# Substitutions in a nanobody against a Marivivens monooxygenase

A glutamate projecting from a helix is the landmark of this site on an antibiotic biosynthesis monooxygenase from Marivivens. Beside it, a short loop leads into a strand bearing a phenylalanine.

Target sequence, possibly a single domain: MYKFIISIDCLPGTRGKILERAPEAQAATRAEEGCIQYDFFACTDKPDRLVFVETGVDQAAHDFHMEQQHTKDFIAYHEQFNEKLVFETINVASGE

Starting nanobody: QVQLVESGGGLVQAGGSLRLSCAASRSDIRFYEMGWYRQAPGKQRELVADIKFGGTTKYADSVKGRFTIARDNAKNTAYLQMNSLKPEDTAVYYCNADPMESDGPDLWGQGTQVTVSS

A model of the two together, with the target as the first chain:
Amino acid sequence: MYKFIISIDCLPGTRGKILERAPEAQAATRAEEGCIQYDFFACTDKPDRLVFVETGVDQAAHDFHMEQQHTKDFIAYHEQFNEKLVFETINVASGE
Amino acid sequence: QVQLVESGGGLVQAGGSLRLSCAASRSDIRFYEMGWYRQAPGKQRELVADIKFGGTTKYADSVKGRFTIARDNAKNTAYLQMNSLKPEDTAVYYCNADPMESDGPDLWGQGTQVTVSS
């Protein structure tokens, strides 16, 4: 299982442009066999910040996701509005 | 240890071309925003070009239409194609890898000299 938290600091006034397309990205990604989670969140008090959480079953599922045209198109779209993008890899311990 | 190694610099006549390469070792450049910077003697380092994860590029106004940044993730290499070179392009050129992973180290090459003779 892999989990990433992706944070985007958007160019001023552009978060809405990304969020407008988020339902489409969520639907397409969630239809992928190995997708566990793909959810977008708007920061309540930072109007130019958003986060999305991407969880999948394994590395092969992530590779498949990254090869999809809908993924490439969405990345090309939102990169235009990114002042900064970072991701955090979440290591999920098994058991207990 | 992660390193960036620039190559392709040298002496070239005005109007000529050079292609700079930046090869990464022990890091997958897929998760970096790659960039080229330059510094002439007595001047501050300036951004020349950068390229984001999905291929979005940005250029300094002084090089637009003459320089092209590219990345080849399979070869773990970024490139700067420099055409129509001018004496004003003379500088040390540095490759930069800006990590997309939070806490990842910022990476810089040692620099390669580009000298454009009139």

All structures and effects on binding here were computed, not measured. Numbering is sequential along each chain, not an antibody scheme.

Initially, the binder's CDR2 gathered around target Glu79, while CDR3 made backbone hydrogen bonds with target Phe87 and a salt bridge with target Lys84. Each step modified the incumbent, the best design so far, and only improvements were carried forward.

## Step 1: Gly54Ser

Next to the incumbent, the Gly54Ser variant was predicted to bind far worse. Binder Gly54, in CDR2, had hydrogen-bonded to target Glu79 through its backbone. Serine gave no reliable pose, perhaps because this turn needs glycine's flexibility or lack of bulk.

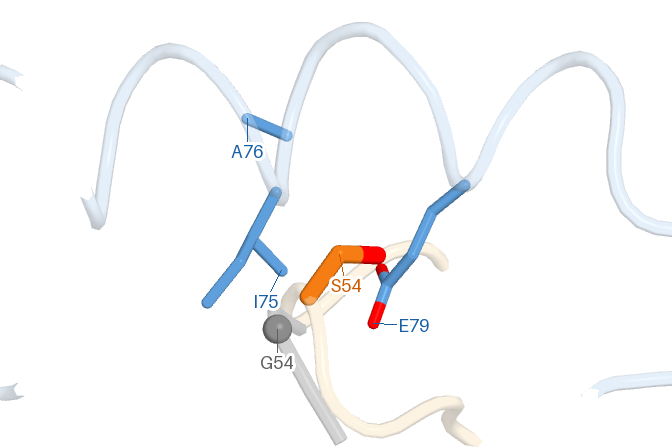
Gly54Ser laid onto the earlier pose near target Ile75, Ala76 and Glu79, with the old side chain gray, the new one orange and target residues blue. Throughout, dashed lines are the polar contacts of just the one model drawn; the description keeps to bonds found in a majority of the models.

## Step 2: Glu33Tyr

The Glu33Tyr substitution enhanced predicted affinity and was kept. In CDR1, binder Glu33 had lacked a steady partner, whereas tyrosine lay against target Lys84 and hydrogen-bonded to the backbone of target Leu85. An aromatic ring tipped with a hydroxyl plausibly suits both lysine's hydrocarbon stem and exposed backbone. Elsewhere, binder Arg30 gained a salt bridge to target Asp63, and binder Lys52 and Pro99 added hydrogen bonds.

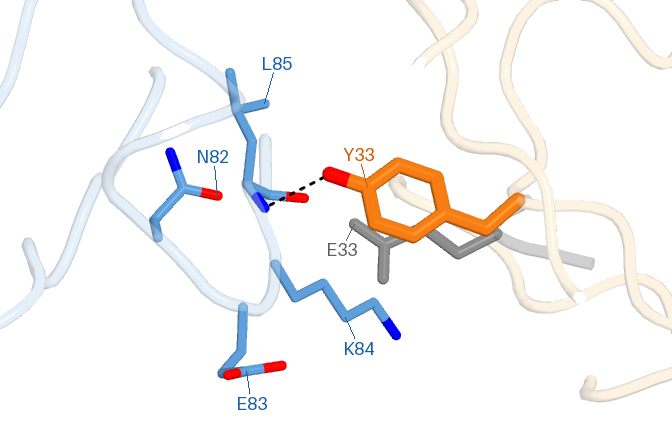
Glu33Tyr beside target Asn82, Glu83, Lys84 and Leu85.

## Step 3: Gly54Thr

The Gly54Thr form was modelled as gripping the target far less tightly. Where glycine had bonded to target Glu79, branched threonine left the complex without a dependable pose, echoing serine.

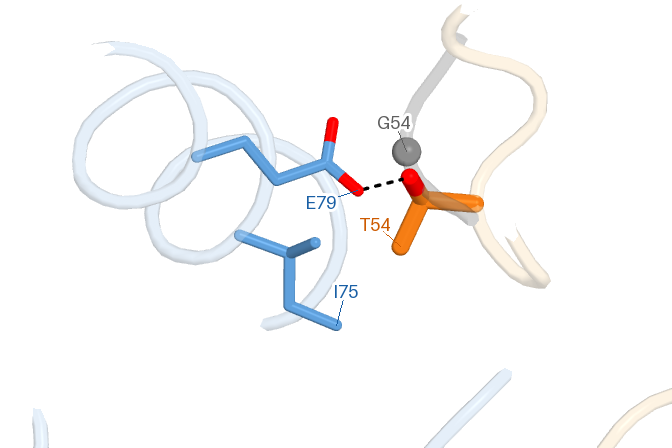
Gly54Thr near target Ile75 and Glu79.

## Step 4: Phe31Tyr

The Phe31Tyr variant was predicted to bind about as well as the incumbent, which stayed. In CDR1, phenylalanine had touched target His62 and Phe87. Tyrosine retained only the Phe87 contact, and its hydroxyl found no partner.

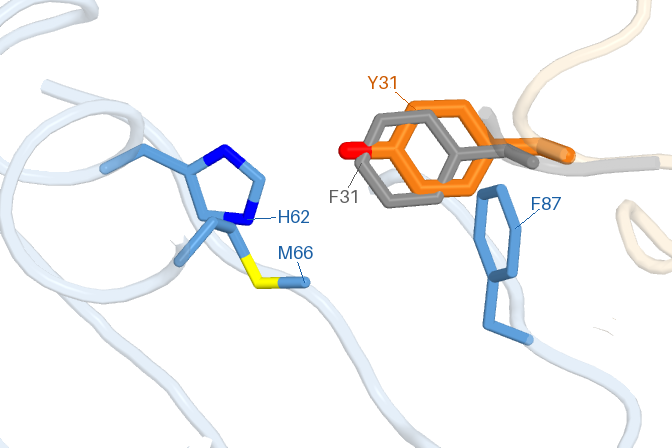
Phe31Tyr among target His62, Met66 and Phe87.

## Step 5: Glu101Arg

The Glu101Arg substitution sharply reduced computed affinity. Binder Glu101, in CDR3, had rested against target Phe87 and hydrogen-bonded to target Thr89. Arginine kept the packing but lost the bond, which may need an acceptor such as a carboxylate. Binder Phe31 also left Phe87 and binder Tyr33 lost its contacts, despite a new salt bridge from binder Arg30 to target Glu67.

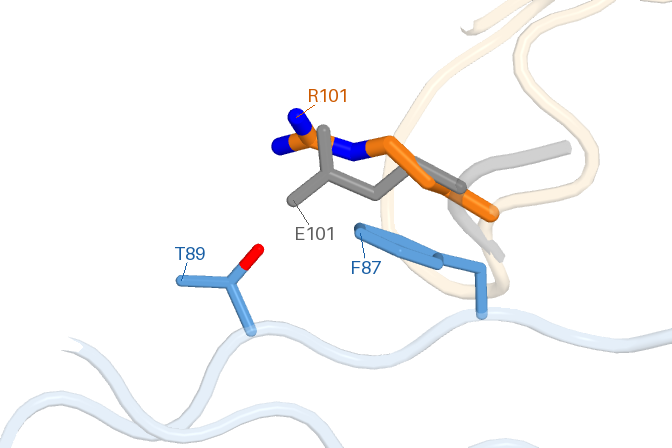
Glu101Arg beside target Phe87 and Thr89.

## Step 6: Phe31Tyr + Phe53Leu + Ser102Lys

This form was predicted to grip more tightly and became the incumbent. Binder Tyr31 now hydrogen-bonded to target Gln59 and His62 while touching His62 and Phe87. In CDR2, Leu53 kept phenylalanine's contact with target Ile75 but gave up Met66, which binder Arg30 picked up.

In CDR3, Lys102 preserved serine's backbone bond to target Phe87, lay along Val86 and Glu88, and formed a salt bridge with Glu88. That pairing is an attractive explanation, but only Phe31Tyr had been tested alone, so the credit stays with the combination.

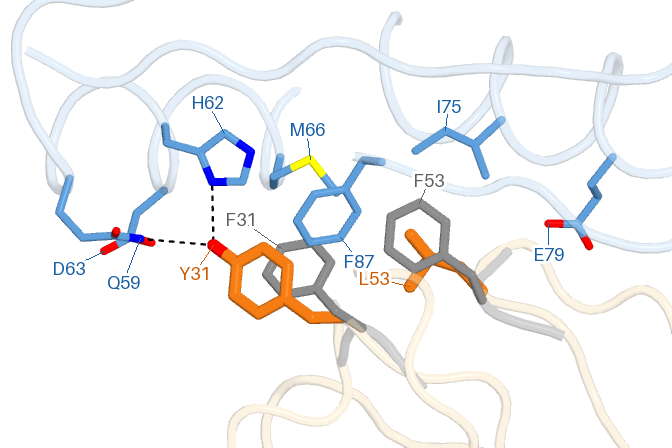
Phe31Tyr and Phe53Leu with target Gln59, His62, Met66, Ile75 and Phe87.

## Step 7: Gly54Ser + Thr56Asn + Asp98Ser

Compared with the incumbent, this variant was expected to bind worse. Binder Ser54 found a pose this time, touching target Ile75 and Ala76 and bonding to Glu79. However, Asn56 only grazed Glu79 and Gln80, where threonine had held Glu79 through backbone and side chain. Binder Gly55 lost its Glu79 bond too, and Ser98 reduced the salt bridge with target Lys84 to a hydrogen bond. Any of these could have contributed.

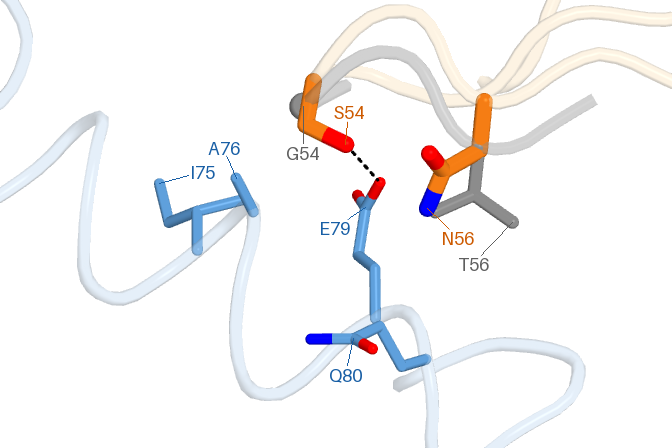
Gly54Ser and Thr56Asn near target Ile75, Ala76, Glu79 and Gln80.

## Step 8: Met100Arg

The Met100Arg substitution lowered predicted affinity. Like methionine, arginine at this CDR3 position touched target Leu85 and Phe87 and kept the backbone pairing with Phe87. CDR1 contacts rearranged, with gains and losses, so no clear cause emerged. A charge may sit poorly against these hydrophobic residues.

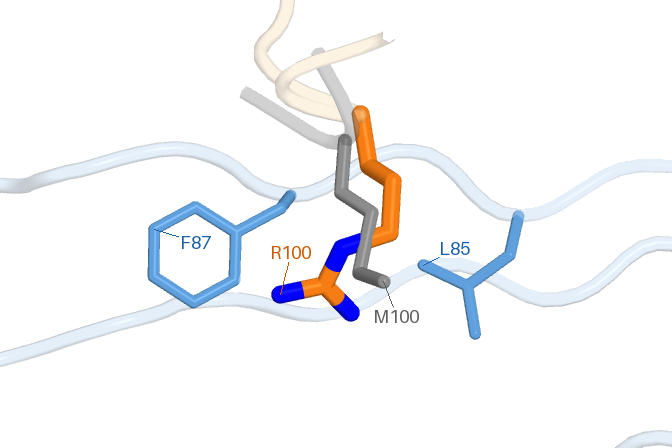
Met100Arg against target Leu85 and Phe87.

## Step 9: Met100Ala

The Met100Ala form gripped more tightly in the model and was carried forward. Alanine gave up target Leu85 but retained both the packing and the backbone bond with Phe87. Binder Leu53 now reached Leu85 and made a backbone bond to target Glu79, suggesting that the smaller side chain let CDR2 settle in. Binder Asp28 also moved away from the like-charged target Asp63, though binder Tyr31 and Lys52 lost their bonds to target Gln59 and Glu83, respectively.

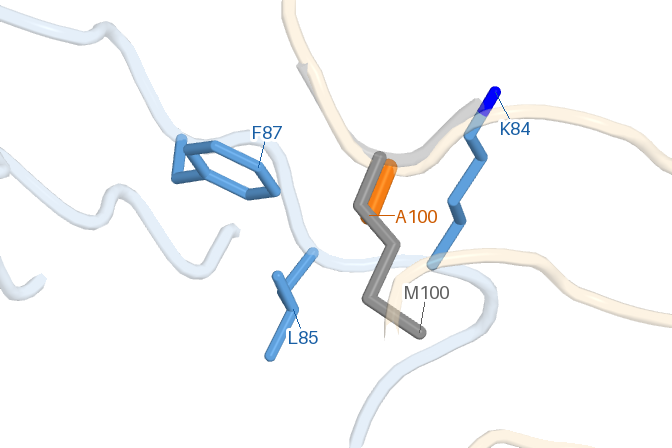
Met100Ala beside target Lys84, Leu85 and Phe87.

## Step 10: Gly55Asn

The Gly55Asn variant was computed to bind about as well as the incumbent and was not adopted. Asparagine kept the backbone bond to target Glu79 and added nothing, so this CDR2 position appeared to tolerate a side chain.

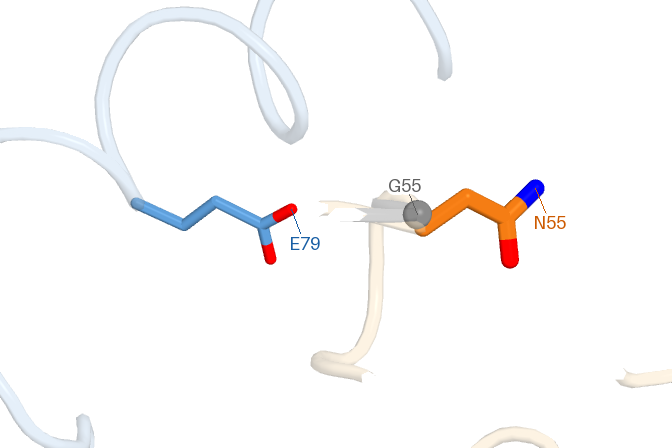
Gly55Asn near target Glu79.

## Step 11: Leu53Lys

The Leu53Lys substitution greatly reduced predicted affinity. Leucine had touched target Leu85 and bonded to Glu79 through its backbone, while lysine yielded no trustworthy pose. Despite the nearby acid, this side chain probably faces a greasy patch where burying charge is costly.

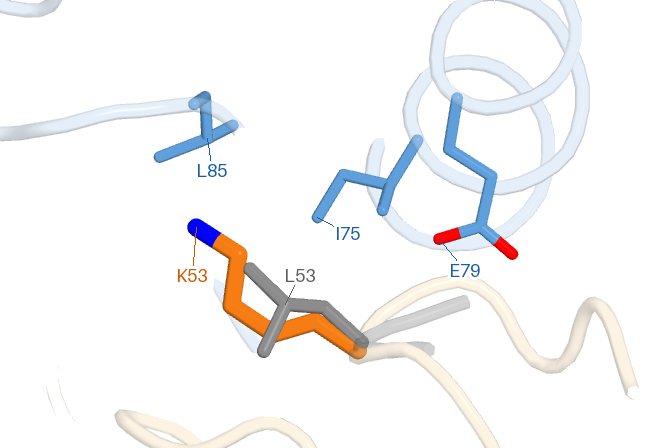
Leu53Lys overlaid on the earlier pose near target Ile75, Glu79 and Leu85.

## Step 12: Lys102Pro

The Lys102Pro form was expected to hold the target less tightly. Proline still touched target Val86 and Glu88 but, lacking both an amide hydrogen and a charge, lost the backbone bond to Phe87 and the salt bridge to Glu88. Neighbouring binder Glu101 also let go of the strand.

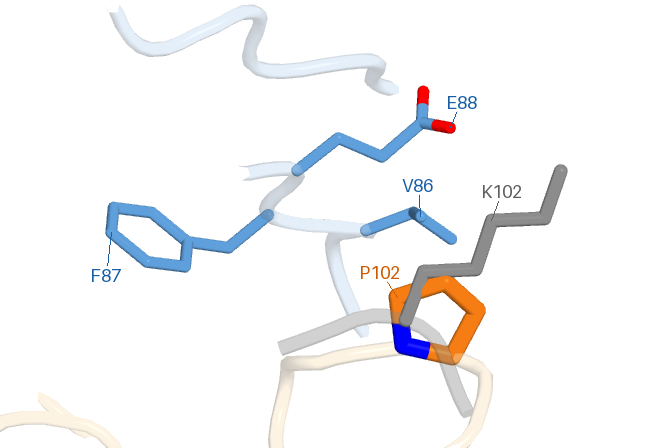
Lys102Pro along target Val86, Phe87 and Glu88.

## Step 13: Gly54Asp

Against the incumbent, the Gly54Asp variant was predicted to bind far worse. No convincing pose emerged. Aspartate would add bulk and negative charge where glycine's backbone had met the acidic target Glu79.

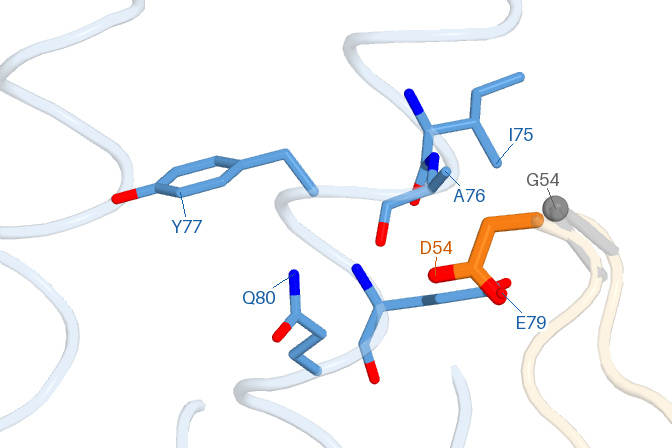
Gly54Asp overlaid on the earlier pose near target Ile75, Ala76 and Glu79.

## Step 14: Gly54Trp

The Gly54Trp substitution cut computed affinity severely. Tryptophan kept the backbone bond to target Glu79 and spread over Met66, Ile75, Glu79 and Leu85. Meanwhile, binder Arg30 lost target Asp63 and Met66, and binder Tyr31 lost its bond to target His62. The ring seems to have gained its contacts at CDR1's expense.

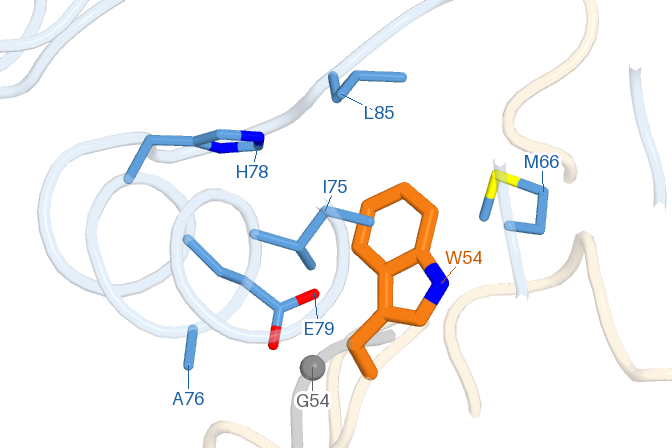
Gly54Trp among target Met66, Ile75, Glu79 and Leu85.

## Step 15: Ala100Pro

The Ala100Pro form was modelled with a far weaker grip. Proline retained alanine's contacts with target Phe87, but binder Glu101 lost target Phe87 and Thr89, and binder Leu53 lost its bond to Glu79. The rigid ring may have distorted CDR3.

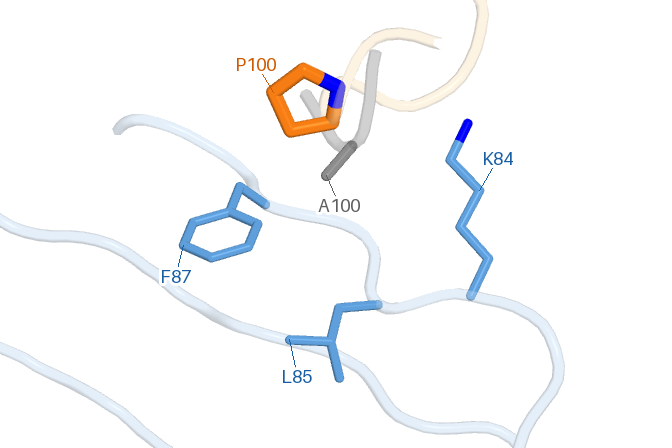
Ala100Pro beside target Lys84, Leu85 and Phe87.

## Step 16: Gly54Val

The Gly54Val variant was predicted to bind worse than the incumbent. Valine kept the backbone bond to target Glu79 and added contact with Ile75, so contacts do not explain the loss. Since small, large, polar and hydrophobic replacements all fell short, the turn may prefer a backbone shape natural to glycine.

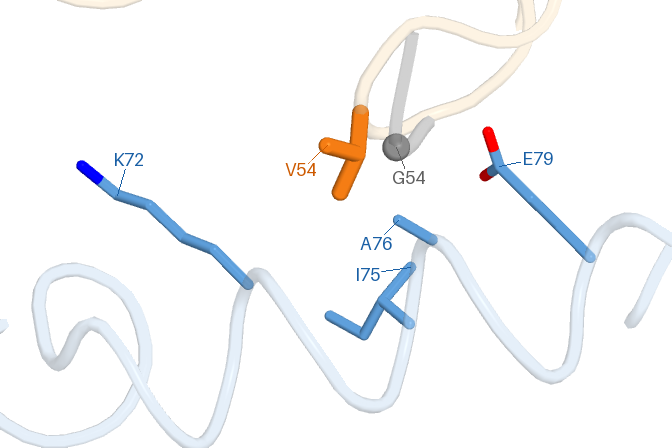
Gly54Val near target Lys72, Ile75, Ala76 and Glu79.

## Step 17: Arg30Tyr + Ala100Val + Glu101Ser

Together, these substitutions greatly reduced predicted affinity. No reliable pose remained. They removed the charge that paired binder Arg30 with target Asp63, put a branched residue beside target Phe87 and shortened the side chain that had reached target Thr89. Their effects could not be separated.

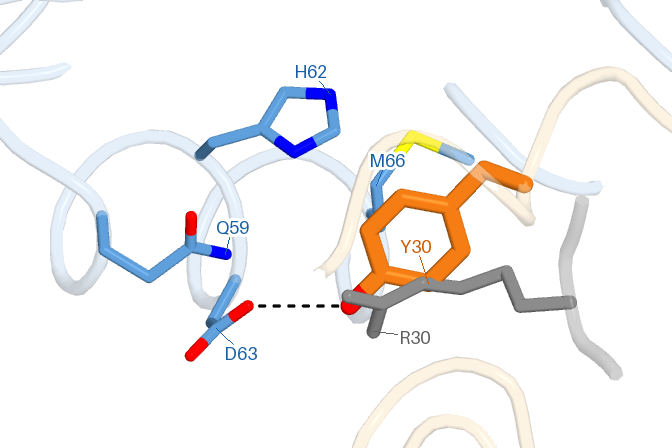
Arg30Tyr near target Gln59, His62, Asp63 and Met66.

## Step 18: Lys52Asn + Thr56Val + Ala100Ile

This form was expected to grip far less tightly. Its pose was also uncertain. Binder Lys52 had bonded to the backbone of target Glu79 and Asn82, which shorter asparagine might not reach. Valine lacked the hydroxyl with which Thr56 had held Glu79, and isoleucine restored bulk beside target Phe87. None could be blamed individually.

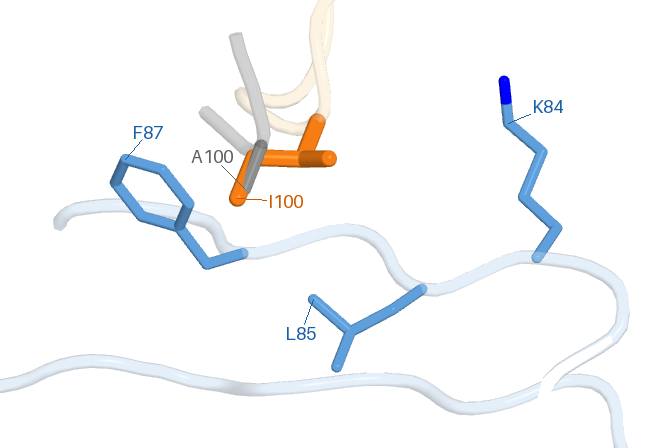
Ala100Ile beside target Lys84, Leu85 and Phe87.

## Step 19: Tyr31Pro + Leu53Tyr + Thr56Arg

Next to the incumbent, this variant was predicted to bind worse. Binder Pro31 lost tyrosine's contacts with target His62 and Phe87. Tyr53 traded target Leu85 for Met66 and Ile75, and Arg56 stayed against Glu79 without threonine's side-chain bond. Binder Tyr32 gained target Glu79 and Asn82, but binder Tyr33 and Asp98 both released Lys84, suggesting a shift across the interface.

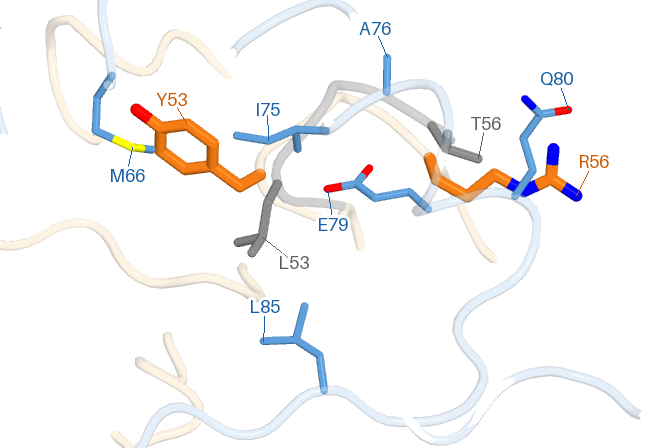
Leu53Tyr and Thr56Arg among target Met66, Ile75, Glu79 and Leu85.

## The final design

The best design came from step 9 and carried Phe31Tyr + Glu33Tyr + Phe53Leu + Met100Ala + Ser102Lys. It was predicted to bind far better than the start, with a confidently modelled interface.

Final sequence: QVQLVESGGGLVQAGGSLRLSCAASRSDIRYYYMGWYRQAPGKQRELVADIKLGGTTKYADSVKGRFTIARDNAKNTAYLQMNSLKPEDTAVYYCNADPAEKDGPDLWGQGTQVTVSS

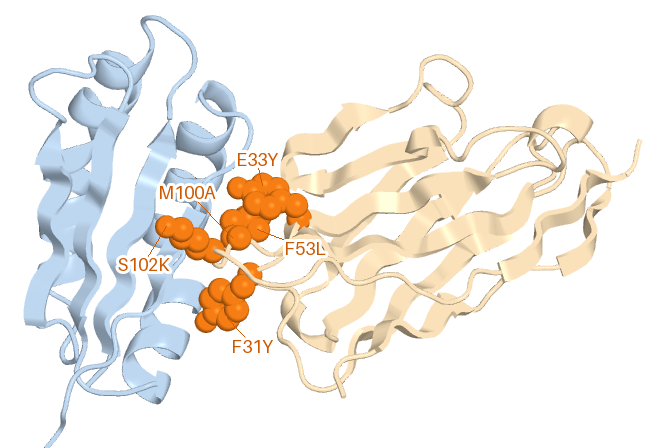
The final complex, with the target pale blue, the binder pale orange and side chains that differ from the start as orange spheres.

## What this target wants

Around target Glu79, the predictions favor a CDR2 turn offering backbone hydrogen bonds, with glycine at binder position 54, a hydrophobic residue such as leucine at 53, and Lys52 and Thr56 retained. Position 55 appeared more forgiving.

Along the target strand, they favor CDR3 backbone pairing with Phe87, a small alanine at binder position 100, glutamate at 101 reaching target Thr89, and lysine at 102 facing target Glu88. Binder Tyr33 and Asp98 hold target Lys84, while binder Arg30 and Tyr31 meet target Asp63 and His62. Support for the side chains at 30, 52, 56, 98 and 102 is less direct, coming from combined substitutions or proline.

The predictions argue against any tested side chain at binder position 54, positive charge at 53, 100 or 101, and proline at 100 or 102. They also disfavor bulk that gains local contacts while pulling another loop off the target.